User: The target is a putative bacterial gamma-glutamylcyclotransferase: MRPQQGGPMHLFAYGTLMCAEIMQQVAGCLPAQGPATLAGFRRCRLRGEEYPAIVGQPDAVVQGVVYFEVSAAAWQRLDRFEGEMYERRAVQVNGPDGRSLAADTYVIRPAFAPLLLPAEWSYAEFLHTGRQRFAAGYAGFAALKTGQEAER

The starting binder is a nanobody: QVQLVETGGGLVQAGGSLRLSCAASGRTSGIYTMAWFRQAPGTEREFVALILRRGGTLYADSVKGRFVISRDNDKNMAYLQMNSLKSEDTAIYYCGAVEGGPGQVGLSASNYIYWGQGTQVTVSS

Folding the sequences together gives this model.
Amino acid sequence: MRPQQGGPMHLFAYGTLMCAEIMQQVAGCLPAQGPATLAGFRRCRLRGEEYPAIVGQPDAVVQGVVYFEVSAAAWQRLDRFEGEMYERRAVQVNGPDGRSLAADTYVIRPAFAPLLLPAEWSYAEFLHTGRQRFAAGYAGFAALKTGQEAER
Amino acid sequence: QVQLVETGGGLVQAGGSLRLSCAASGRTSGIYTMAWFRQAPGTEREFVALILRRGGTLYADSVKGRFVISRDNDKNMAYLQMNSLKSEDTAIYYCGAVEGGPGQVGLSASNYIYWGQGTQVTVSS
């Protein structure tokens, strides 16, 4: 279920959106951010892709970032960027100050589970070798900007 | 702009095989996902199979184990090998394509921007 209107919701990012340059391109802004962890999930590689997915695993923890107070305009762009493969899900993350906080994150939908690989996705490897391939292969940034100005 | 042209349809007996081809032309360098959909009279377009630029594939349950999607990125082609055909497979088969990355992987026809004109597959008993 989508977050209700009211206050802006936080985003927990565990993959390519941890890269501030990518986040800014996708969302049209760069919200305040800090390190965060999400317990109960494992971060997996996807067959043939530079970006990851998370799946439930009770004993695992995902290291990522939280972006605070993501605007409605930014959420529209993020939803378009993540598309049908993922669904937004409310989660509790351990934030930068060590406190639990509510955030939304993108979890792979079951119909796309056949794309999962058992290997864990590494952000360090992504930054080192995969980022250029991801940026070169992704042609949709212009479509994210069509008809909409991103909030800053 | 991207143009898609399907070929390989025709009449085939139940249990037989056909191979469909989809040729993409024009500004093809951004195409990420190619997919096959089908439409029987009086129905909506139904997802059949998709293939990502780097080879990941997904299939509708109704065709798993019988159909194989593949692609040749150098030739900008996608293929659908259809084996063990049934009368229920009779439909117009459409090739769809979309640019981009993560958000452009989808099972709904609405995720696809470019479409071919379709090729008829008729399976007789």

Numbering each chain sequentially, how does the nanobody sit?

Expert: In CDR1, Y32 hydrogen-bonds to target E49. In CDR2, R54 forms a salt bridge with target E50, while L52 and L58 rest against target L115. CDR3 lies across the target's aromatic residues and hydrogen-bonds to its E84. All structures and outcomes here are computed predictions, unchecked by experiment.

User: R54 also lies against target G48 and near the like-charged R133, while G101 grazes target Y138. What outcome would you anticipate from R54V/G101E?

Expert: A large predicted decline, with no reliable pose. Valine cannot form the salt bridge, a plausible cause, though G101E may contribute.

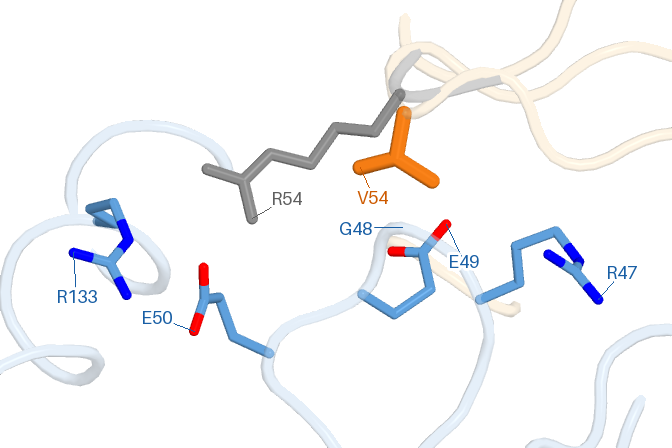
R54V laid onto the earlier pose near target G48, E50 and R133, with the old side chain gray, the new one orange and target residues blue. These views use one predicted model apiece and draw its polar contacts as dashes; the text follows the consensus of the predictions, so the two can differ.

User: Q104 brushes target R80, and G106 brushes target E84 and F112. Does Q104N/G106P leave affinity intact?

Expert: No, predicted affinity drops sharply, and the binder finds no settled position. Proline may restrict a backbone shape that CDR3 needs.

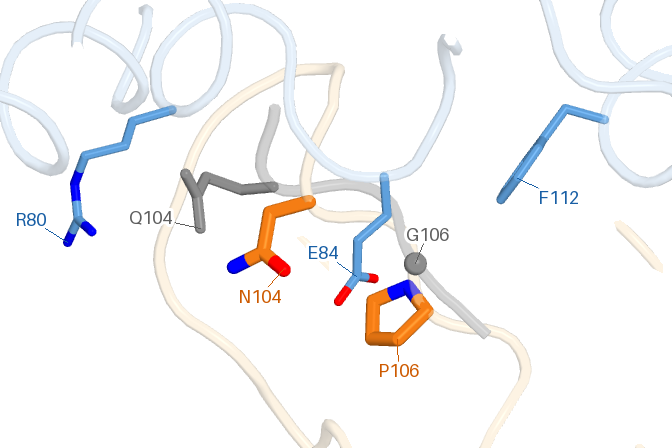
Q104N/G106P with target R80, E84 and F112.

User: T57 skims target L115, and L58 nestles against target F112, P114 and L115. What happens to binding with T57A/L58D?

Expert: It probably deteriorates badly, with no dependable pose. Putting a charge against that hydrophobic patch is the likelier problem.

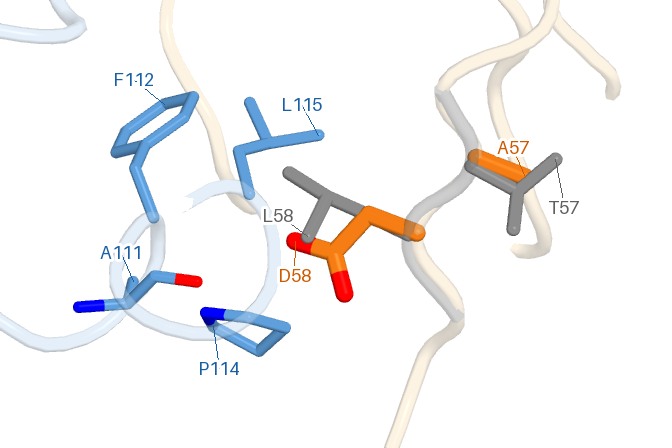
T57A/L58D laid onto the earlier pose beside target F112, P114 and L115.

User: G100 lightly touches the target loop from G137 to G140, and N111 hydrogen-bonds to target E84. Would G100D/N111D hurt?

Expert: Yes, it's predicted to hurt greatly, leaving the placement uncertain. D111 would bring a negative charge toward E84, so repulsion is one possible explanation.

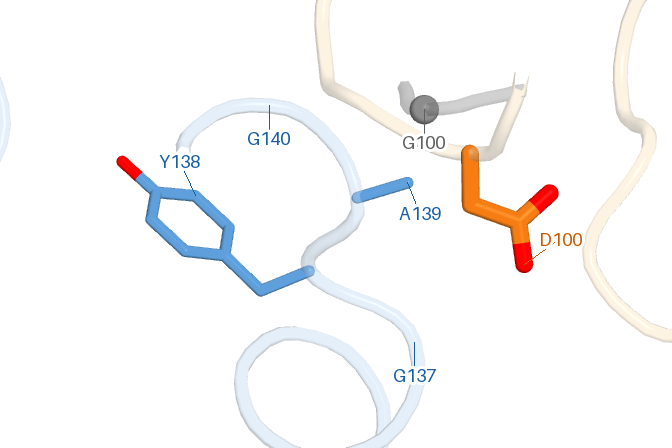
G100D beside target G137, Y138, A139 and G140.

User: G106 and S108 both sit at the edge of target E84. What would you expect from G106S/S108K?

Expert: A predicted improvement, making this the running best. S106 hydrogen-bonds to E84, and K108 lies against it. A hydroxyl and a positive side chain both suit an acidic partner, though their contributions cannot be separated.

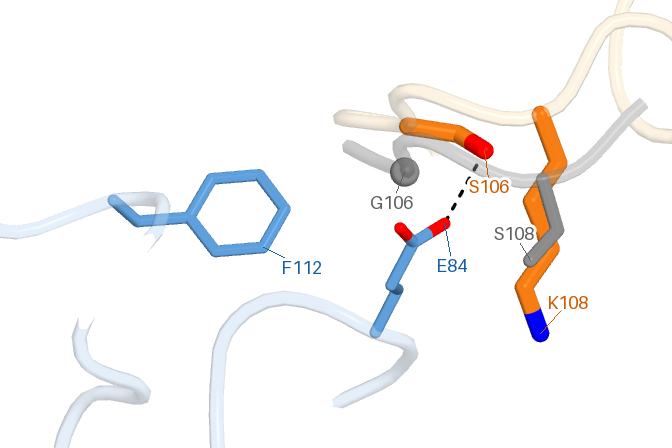
G106S/S108K with target E84 and F112.

User: In that design, L52 contacts target L115, R54 pairs with target E50, and V105 rests on target M85 and F112. Does affinity survive L52F/R54F/V105G?

Expert: Predicted affinity drops. F52 adds contact with target E49 and F54 lies against target G48 and R133, but the salt bridge disappears and G105 makes only glancing contact. CDR3 gains hydrogen bonds through G103 and Q104 while losing the one from L107 to target E84. The gains apparently fail to cover the losses.

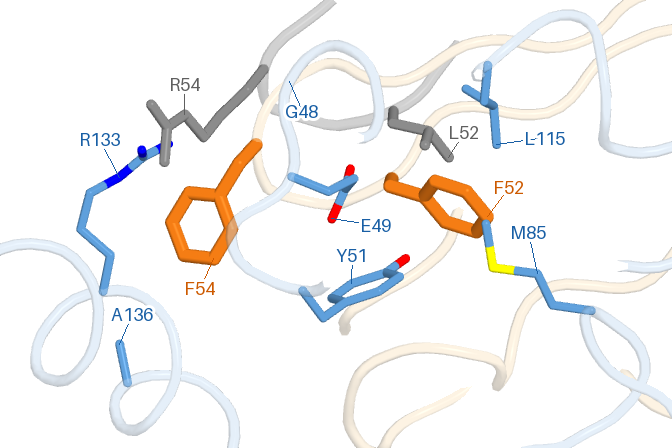
L52F/R54F near target G48, E49, L115 and R133.

User: L52 leans on target L115, while R53 has no steady partner. How does binding respond to L52E/R53N?

Expert: It probably becomes far weaker, and no convincing pose emerges. Glutamate would be a poor match for both L115 and the target's nearby E49.

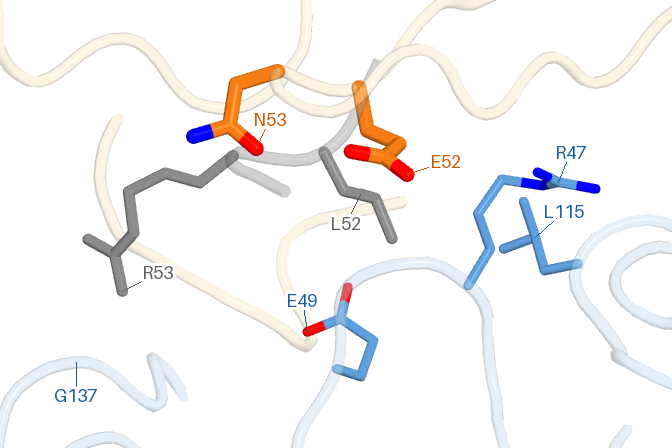
L52E/R53N near target R47, E49, L115 and G137.

User: L58 and V105 share target F112, and G103 skirts the target stretch from R80 to G83. Would L58Q/G103L/V105G weaken the interaction?

Expert: Yes, severely in the prediction, with no trustworthy pose. V105G kept a pose in an earlier trial, so a polar residue at 58 or bulk at 103 may add to the damage.

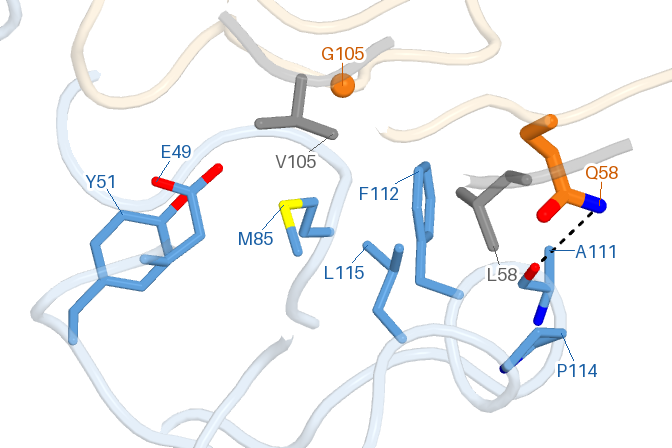
L58Q/V105G near target M85, F112, P114 and L115.

User: Y32 hydrogen-bonds to target E49, and L52 and L58 meet target L115. What do you anticipate from Y32I/L52Q/L58F?

Expert: A steep predicted decline, without a clear pose. Isoleucine lacks the hydrogen-bonding hydroxyl, glutamine is polar, and phenylalanine may fit poorly. Any of them could be responsible.

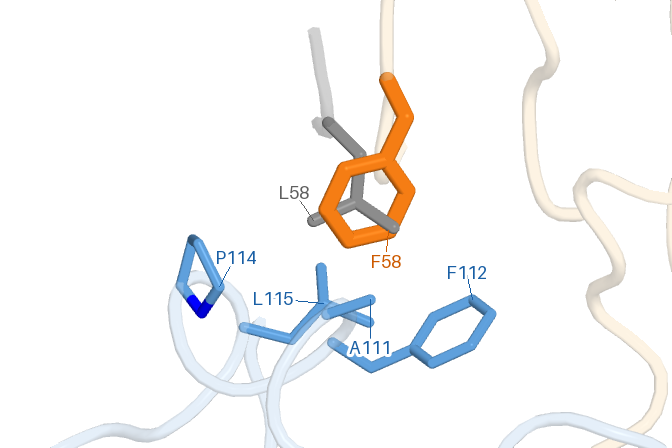
L58F beside target F112, P114 and L115.

User: G100 grazes target G137 and A139, G103 grazes target F81, and V105 contacts target M85 and F112. Is affinity preserved with G100Y/G103Y/V105L?

Expert: No, computed affinity falls a long way, and the pose is unresolved. Every mutation adds bulk, which may crowd CDR3 off the surface.

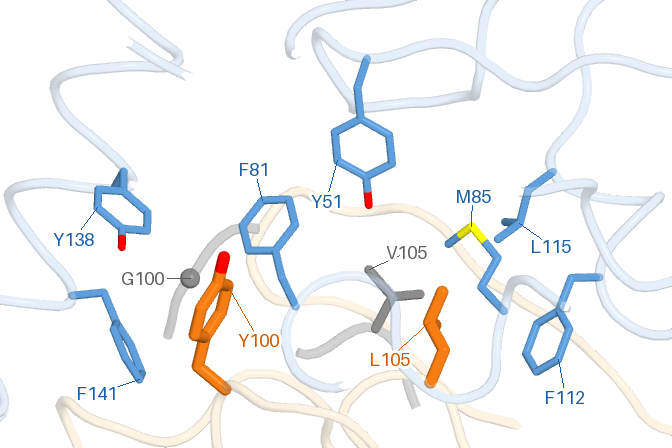
G100Y/V105L near target M85, F112 and Y138.

User: L58 covers target F112, P114 and L115, P102 sits against target Y51 and Y138, and S106 hydrogen-bonds to target E84. What happens with L58N/P102V/S106H?

Expert: Binding probably deteriorates greatly, with no firm placement. Asparagine suits the hydrophobic patch poorly, and histidine may disrupt the bond to E84. This trial cannot tell us what P102V does alone.

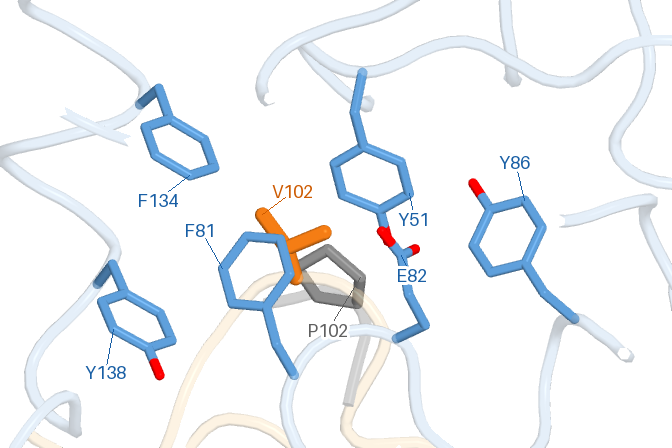
P102V among target Y51, F81 and Y138.

User: G103 lies beside target F81, and V105 against target M85 and F112. Would G103L/V105Y hurt?

Expert: Yes, it's predicted to hurt badly, and no reliable pose forms. Both side chains grow, perhaps beyond the available room.

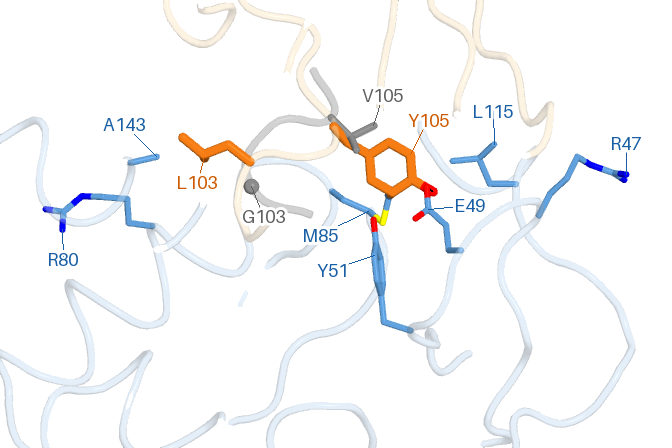
G103L/V105Y near target Y51, R80, M85 and L115.

User: T33 has no regular target contact, and T57 just reaches target L115. What outcome would T33V/T57L give?

Expert: A predicted improvement, and it becomes the running best. V33 still has no steady partner, while L57 only brushes target P114 and L115. These contacts do not really explain the gain.

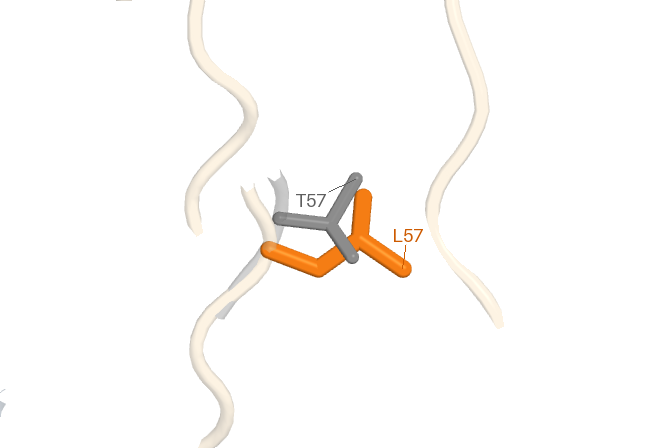
T57L, with no target residue close enough to draw.

User: R54 now hydrogen-bonds to the backbone of target G48 as well as pairing with E50, and V105 still meets target M85 and F112. Does R54Q/V105F leave affinity intact?

Expert: No, modelled affinity drops steeply, and the pose shifts. Q54 keeps only the packing against G48. F105 extends to target L115, while P102 leaves target Y51 and Y138 for a backbone hydrogen bond with A139. The lost charge and larger ring may together displace the binder.

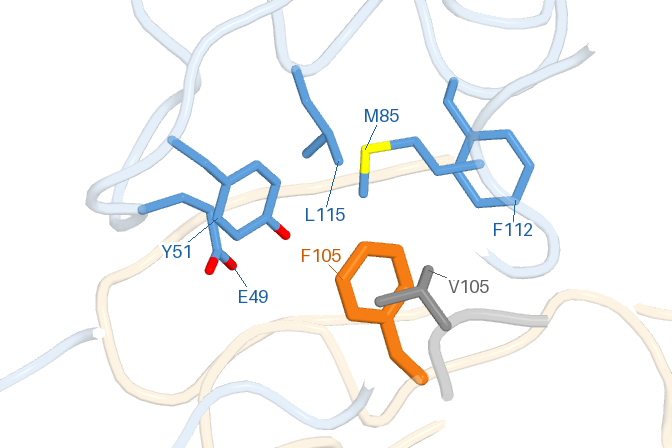
V105F near target M85, F112 and L115.

User: R53 skims target G137, R54 holds target G48 and E50, and G103 skims target F81. What becomes of binding with R53Y/R54Y/G103L?

Expert: It probably worsens greatly, and the binder moves. Y53 has no steady contact, and Y54 lies against target G48 and R133 without a salt bridge. L103 packs among target Y51, F81, E82, Y86 and Y138, but this apparently cannot compensate and may itself force the shift.

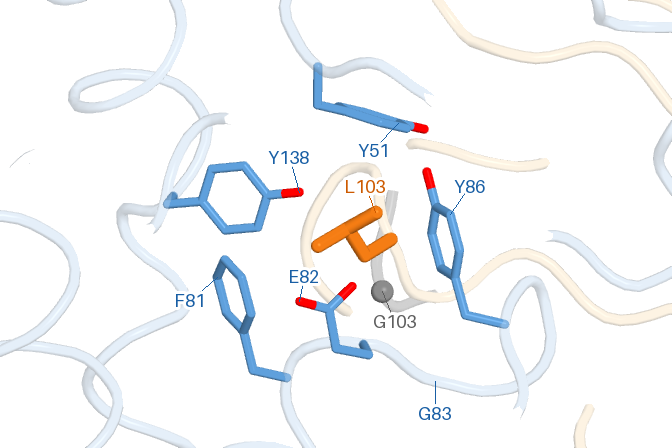
G103L among target Y51, F81, E82, Y86 and Y138.

User: L57 brushes target P114 and L115, L58 rests on both and on F112, and P102 contacts target Y51 and Y138. Would L57V/L58I/P102V hurt?

Expert: No, it's predicted to help, giving a new running best. V57 and I58 keep the same partners, and V102 packs against target Y51 and F81. These hydrophobic swaps may refine the fit, though none can be credited alone. Since P102V is tolerated here, its earlier setback more likely came from L58N or S106H.

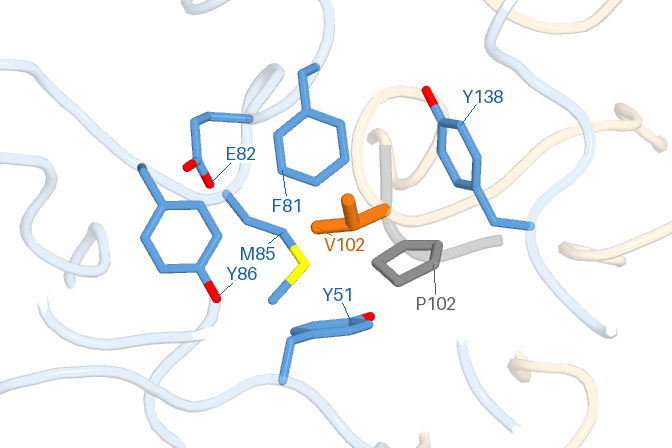
P102V among target Y51, F81 and Y138.

User: Which design is best overall, and what does this target want?

Expert: The best carries T33V/T57V/L58I/P102V/G106S/S108K and is predicted to bind far better than the start, with a confidently modelled interface: QVQLVETGGGLVQAGGSLRLSCAASGRTSGIYVMAWFRQAPGTEREFVALILRRGGVIYADSVKGRFVISRDNDKNMAYLQMNSLKSEDTAIYYCGAVEGGVGQVSLKASNYIYWGQGTQVTVSS

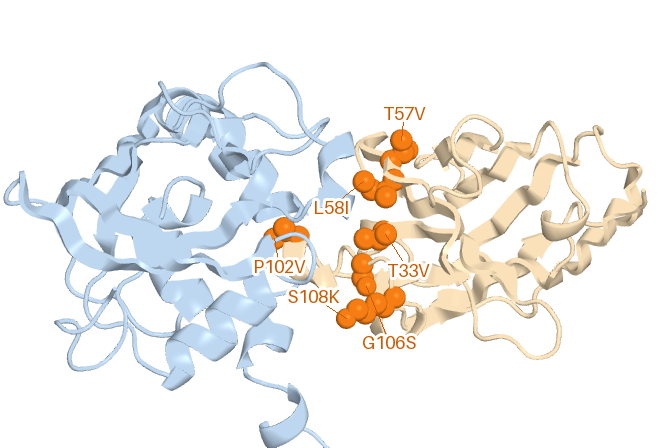
The final complex, with the target pale blue, the binder pale orange and side chains that differ from the start as orange spheres.

The predictions favor modest aliphatic side chains on the target's hydrophobic surfaces: L52 against L115, leucine or isoleucine at 58 against F112, P114 and L115, V102 against Y51 and F81, and V105 against M85 and F112. They favor polar partners for the target's acids: Y32 for E49, R54 for E50, and S106, K108 and the L107 backbone for E84. Glycine is favored at 103, where its backbone hydrogen-bonds to target F81.

They disfavor replacing R54, putting polar or aromatic residues at 52 or 58, enlarging 100 or 103, resizing 105, and placing proline at 106 or an acid near target E84. Because every trial combines mutations, these preferences are inferred from patterns across the variants.